The target was a prophage protein with the sequence MTEANLQRNNYEGLCLAPDSFANNIHDLLCAVVVLQMSDNDAIKRTGDEVLEFARCYAEAAAEKELSS

The starting nanobody, numbered sequentially along its chain, was QVQLVETGGGLVQPGGSLKLSCAASGSDLNLNFVGWYRQAPGKQRELVATMFGNIVVVSEDSVKGRFTISRDNAKNTVYLQMNSLKPEDTAVYYCNALSRDSGGADYWGQGTQVTVSS

Co-folded model of the target and the binder:
Amino acid sequence: MTEANLQRNNYEGLCLAPDSFANNIHDLLCAVVVLQMSDNDAIKRTGDEVLEFARCYAEAAAEKELSS
Amino acid sequence: QVQLVETGGGLVQPGGSLKLSCAASGSDLNLNFVGWYRQAPGKQRELVATMFGNIVVVSEDSVKGRFTISRDNAKNTVYLQMNSLKPEDTAVYYCNALSRDSGGADYWGQGTQVTVSS
Repeated sequence: MTEANLQRNNYEGLCLAPDSFANNIHDLLCAVVVLQMSDNDAIKRTGDEVLEFARCYAEAAAEKELSS
Repeated sequence: QVQLVETGGGLVQPGGSLKLSCAASGSDLNLNFVGWYRQAPGKQRELVATMFGNIVVVSEDSVKGRFTISRDNAKNTVYLQMNSLKPEDTAVYYCNALSRDSGGADYWGQGTQVTVSS
């Protein structure tokens, strides 16, 4: 695959195809839950940032499906 | 159970470089979320960088372009390459990992001291 094709088919290196998306979003959200349950403020904030990353990834996947 | 051990800390001059290593051992080494944090004296622990799989997800603005998180899955090791070190980077650096197979259990190392001083 060329660099350009890879960029159109991924978000920040994560594949946008539905089966890859389902696996990745599951793992990302599981990580968010664990991070946000921490007693440590820095780890909680990391969880918030991972959640925002996951939201953007899901948005990219949804937009790709609508424009195909 | 996972044990994380950080190495590579030490005393370095401003502008210098260090490479930290975090070796993981034990069972359930499917660690798909890994990261580095640091804690300076009298301050709260703060995020440095995190990876999901082989993808950098979060990196603090103050270290972007200077610090690079990476991993070698064959060695179960996470790295932090630190370049252009500044006195404000002085801290204890901690490795963190979440195990996919252990219901998301999180693990921490004991930390390694990095001191940037003339």

All structures and effects on binding described here were computed, not measured, and reflect how a structure prediction model judged each interface.

The first mutant changed the nanobody's G to K at position 53, L to I at 98, R to T at 100 and D to R at 101. It came out ahead in the prediction and became the parent sequence. K53 gained a hydrogen bond to target N24. T100 replaced arginine's salt bridge to target D27 with a hydrogen bond and also reached target C30. I98 kept leucine's hydrophobic partners, and R101 made no lasting contact. The new contacts may have outweighed those lost, including binder Y37's hydrogen bond to target T46.

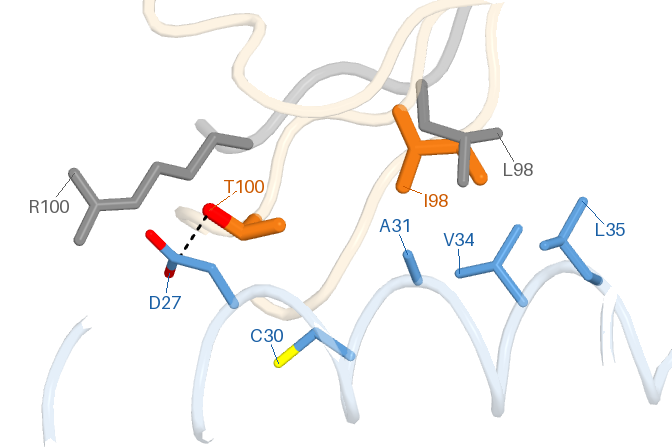
L to I at position 98 and R to T at 100, old side chains gray and new orange, with target D27, C30, A31, V34 and L35 in blue. Only one of the repeated predictions is pictured each time, with dashes for its possible hydrogen bonds; some don't hold up in repeat predictions, and the text doesn't count them.

Substituting F to Y at position 33, T to I at 50, V to F at 57 and V to T at 58 left the design behind in the prediction. Although I50 settled against target T46, positions 33 and 57 both lost target V50, and T58 let go of target E49. The larger side chains may have fitted poorly around V50.

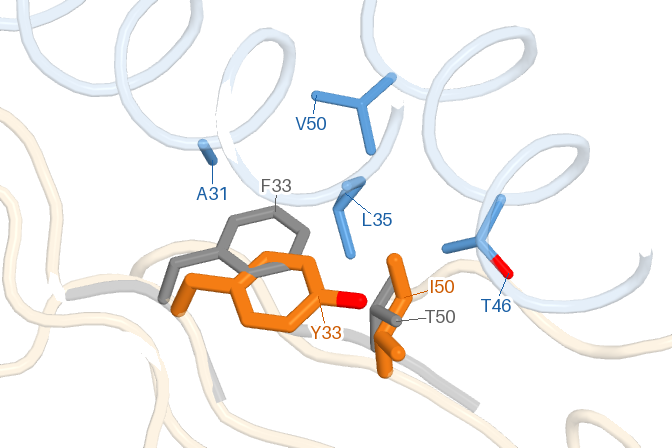
F to Y at position 33 and T to I at 50, beside target A31, L35, T46 and V50.

A mutant with N to D at position 32, F to L at 52, I to S at 98 and T to V at 100 fell far behind. Positions 32 and 100 lost their hydrogen bonds to target D27, which an aspartate would tend to repel. L52 kept target D27 and L28 but missed L14 and N24, and the small, polar S98 abandoned the target's hydrophobic A31, V34 and L35.

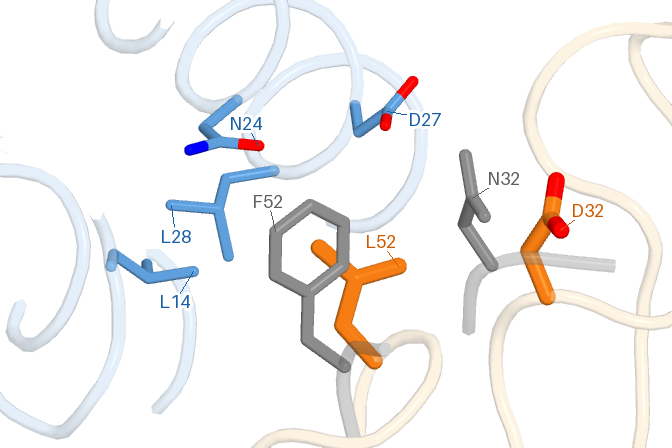
F to L at position 52 and N to D at 32, with target L14, N24, D27 and L28.

Combining F to M at position 52, I to R at 55, V to H at 58 and T to F at 100 put the mutant behind the parent sequence. R55 and H58 formed hydrogen bonds to the target's G13 backbone and E49. However, M52 covered less than the ring had, the binder shifted, and hydrogen bonds to target N24 and D27 disappeared.

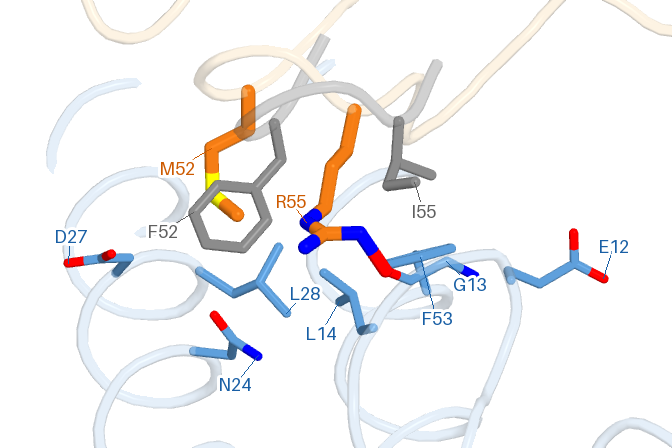
F to M at position 52 and I to R at 55, near target G13, L14, D27 and L28.

With F to A at position 52, V to L at 57 and V to S at 58, the design came out behind. L57 preserved valine's contacts and S58 hydrogen-bonded to target E49, but A52 only grazed target L28. Losing the broad aromatic surface was the likeliest cost.

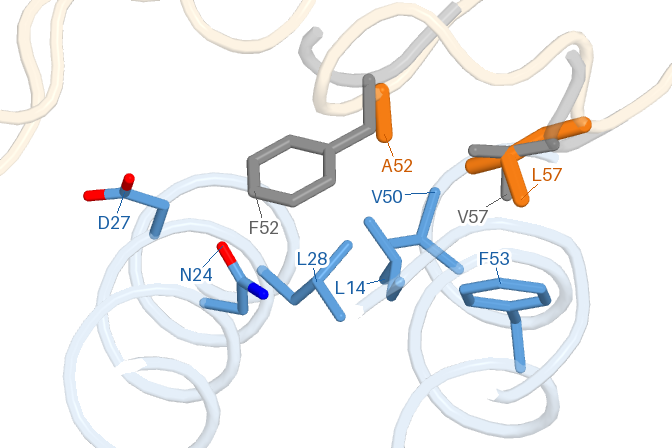
F to A at position 52 and V to L at 57, with target L14, L28, V50 and F53.

The substitutions K to Q at position 53, V to I at 57 and D to L at 106 came out about level and were not kept. Each preserved its predecessor's contacts, including the hydrogen bond from position 53 to target N24. Added backbone hydrogen bonds to target N9 brought no evident advantage.

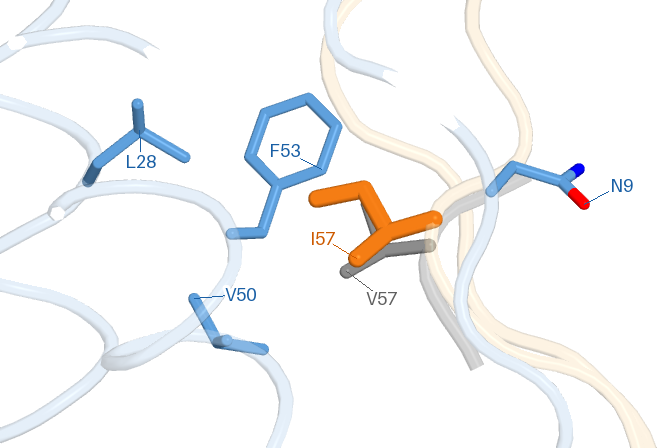
V to I at position 57, among target N9, L28, V50 and F53.

Changing K to Q at position 53, I to T at 55 and V to N at 58 made little difference to the prediction, and the parent sequence stayed. Q53 still bonded to target N24, while T55 and N58 added hydrogen bonds to the target's E12 backbone and E49. Such bonds may only repay the cost of removing water from polar groups.

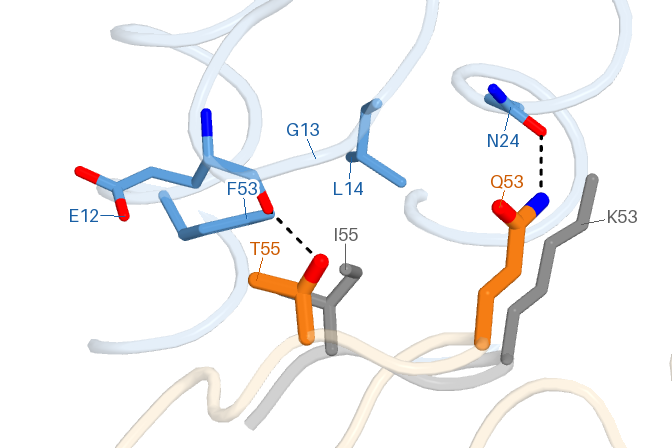
I to T at position 55 and K to Q at 53, near target E12, L14, N24 and F53.

Next came F to Y at position 52, I to N at 55, T to N at 100 and D to F at 106, which finished behind. Y52 retained phenylalanine's partners and added hydrogen bonds to target N24 and D27. N100 still bonded to D27, F106 reached more hydrophobic surface, and N55 lost only target E12. These contacts did not explain the decline.

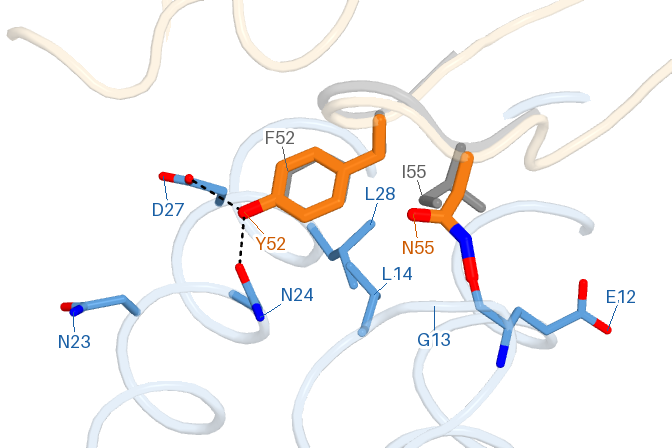
F to Y at position 52 and I to N at 55, with target G13, L14, N24 and D27.

The mutant carrying N to K at position 32, F to T at 52, I to V at 98 and D to S at 106 trailed in the prediction. K32 lost the hydrogen bond to target D27, and T52 gained one but touched nothing else. The smaller V98 and S106 largely withdrew from target V34, and the binder moved, suggesting too little packing remained to hold it in place.

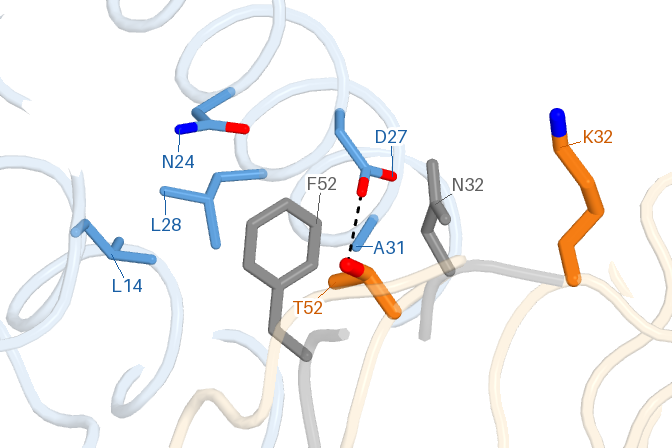
F to T at position 52 and N to K at 32, beside target L14, N24, D27 and L28.

Together, F to Y at position 33, F to Y at 52 and V to H at 57 came out far behind. Y33 lost target A31 and V50 while picking up T46, Y52 kept only target L28, and H57 left target V50 and F53. Polar groups were probably unwelcome on this largely nonpolar surface.

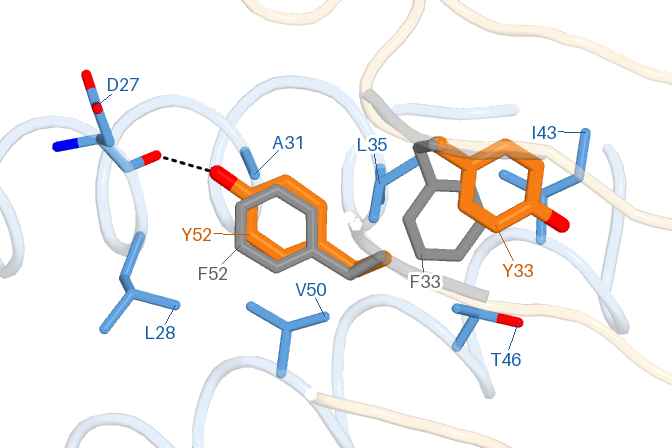
F to Y at positions 52 and 33, with the old binder overlaid on the new pose, near target L28, L35, T46 and V50.

The combination of N to S at position 30, F to L at 33 and V to I at 57 came out ahead and became the new parent sequence. Position 30 had no persistent contact before or after. L33 kept target A31 and L35 but released V50, while the larger I57 still covered target V50 and F53. Elsewhere, binder K53 gained a salt bridge to target D27, and binder Y37 recovered its hydrogen bond to target T46. Redistributing hydrophobic bulk may have seated the binder better, though no substitution was tested alone.

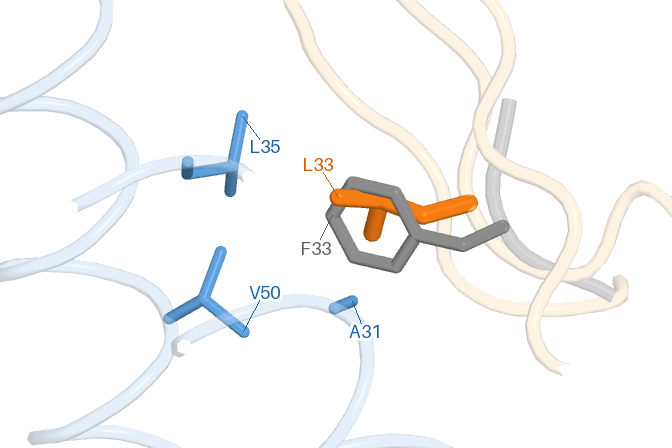
F to L at position 33, beside target A31, L35 and V50.

On this parent sequence, K to N at position 53, I to R at 57, G to H at 104 and D to Y at 106 landed far behind. The binder could not be placed reliably, so its new contacts were unknown. Plausible causes were removing the lysine paired with target D27 and putting a charge against target V50 and F53.

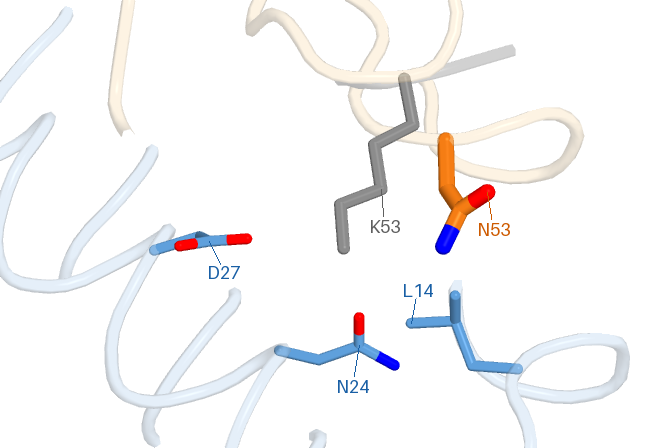
K to N at position 53, with target L14, N24 and D27.

A mutant with D to I at position 28, I to V at 55 and D to E at 106 ran about even and was not carried forward. Position 28 stayed out of contact, V55 kept target G13 and L14 while adding E12 and F53, and E106 loosened its contact with target V34. These sites appeared fairly tolerant.

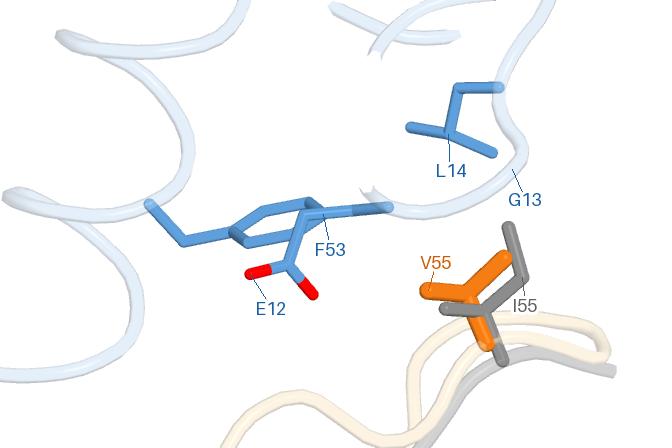
I to V at position 55, among target E12, G13, L14 and F53.

Substituting F to L at position 52, I to H at 55 and D to L at 106 put the design far behind in the prediction. H55 and L106 kept the existing contacts, whereas L52 again lost target L14 and N24. That pointed toward the missing ring, although histidine's polarity could have contributed.

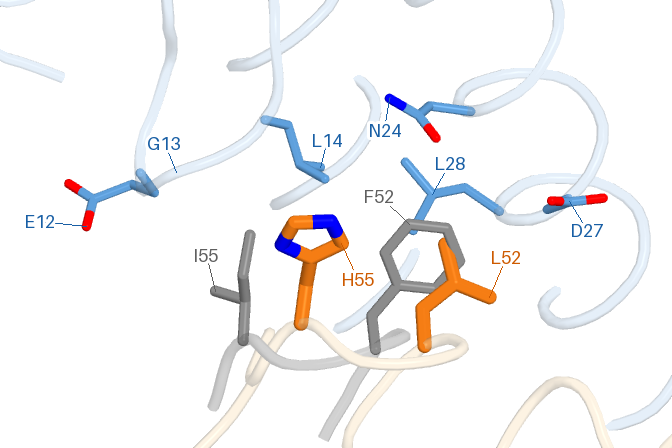
F to L at position 52 and I to H at 55, near target G13, L14, N24 and D27.

With N to D at position 32, I to R at 57, I to T at 98 and T to S at 100, the mutant came out far behind. No trustworthy arrangement of the complex emerged. Two hydrophobic side chains had become charged or polar, and an acid had replaced a hydrogen-bond partner of target D27, any of which could have hurt.

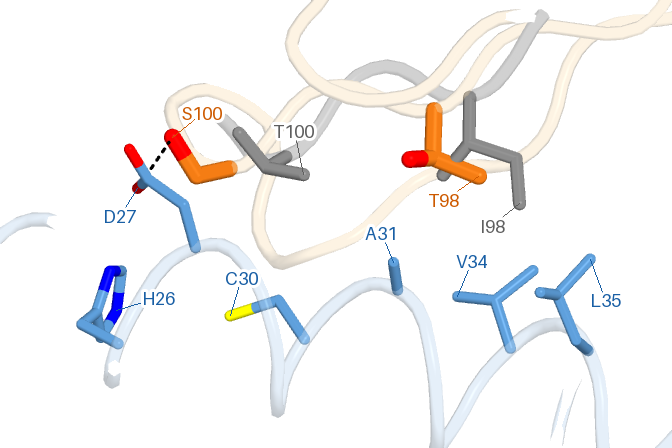
T to S at position 100 and I to T at 98, with target D27, C30, A31, V34 and L35.

The set of F to L at position 52, K to P at 53, I to L at 57 and T to I at 100 finished behind. Proline and isoleucine side chains cannot form hydrogen bonds, and the polar links to target N24 and D27 vanished. The binder shifted, and new framework contacts with target A42 and R45 apparently did not compensate.

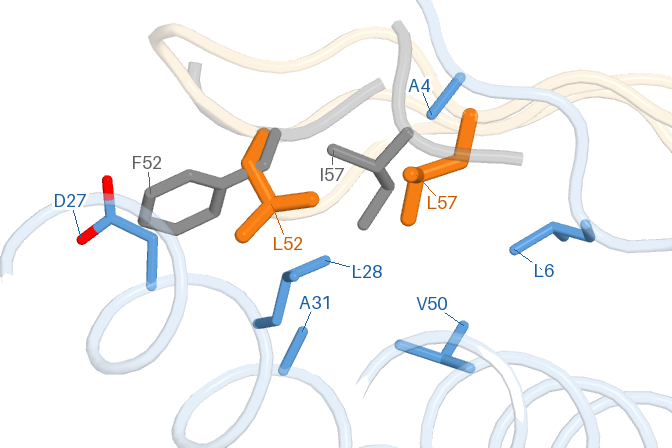
F to L at position 52 and I to L at 57, with the old binder overlaid on the new pose, near target L6, D27, L28, A31 and V50.

Changing F to L at position 52, K to Q at 53, T to I at 100 and G to F at 104 left the mutant behind in the prediction. F104 rested against target V34, but L52 covered less than phenylalanine. Target D27 lost its salt bridge and its hydrogen bonds from binder positions 32 and 100, probably leaving its charge poorly satisfied.

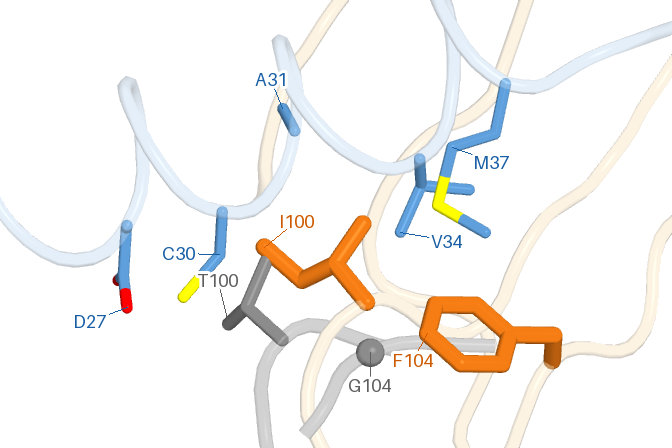
T to I at position 100 and G to F at 104, beside target D27, C30, A31 and V34.

The best design overall was QVQLVETGGGLVQPGGSLKLSCAASGSDLSLNLVGWYRQAPGKQRELVATMFKNIVIVSEDSVKGRFTISRDNAKNTVYLQMNSLKPEDTAVYYCNAISTRSGGADYWGQGTQVTVSS

It carried N to S at position 30, F to L at 33, G to K at 53, V to I at 57, L to I at 98, R to T at 100 and D to R at 101. It came out far ahead of the starting nanobody, with moderate confidence in its predicted interface.

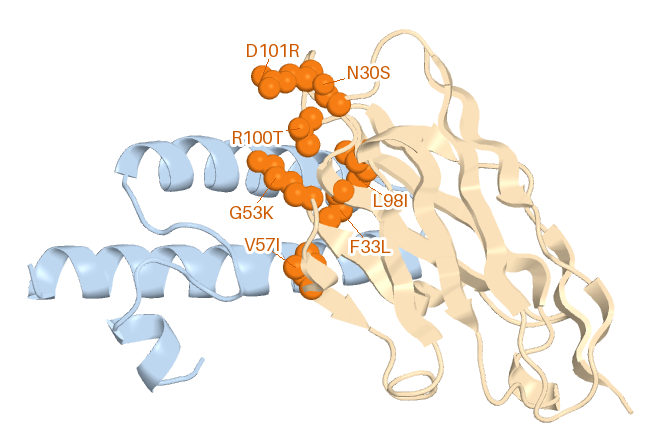
The final complex, with the target pale blue, the binder pale orange and the substituted side chains as orange spheres.

The predictions favored a binder that combined hydrophobic coverage of the target's helices with polar partners for its D27. Phenylalanine at binder position 52 spanned target L14, N24, D27 and L28, and every mutant replacing it fell behind, though always alongside other substitutions. Binder N32, K53 and T100 supplied hydrogen bonds and a complementary charge around target D27 and N24. Aliphatic side chains suited the nonpolar surface, with binder L33 and I98 around target A31 and L35, and binder I57 on target V50 and F53. The framework's Y37, L47 and W108, never varied, covered target I43 and T46. Binder positions 55, 58 and 106 allowed more variety, and glutamine appeared tolerable at 53.

The predictions disfavored mutants with a charge at binder position 32, tyrosine at 33, aromatic or charged residues at 57, or smaller or polar residues at 98. Extra hydrogen bonds elsewhere did not make up for lost central packing.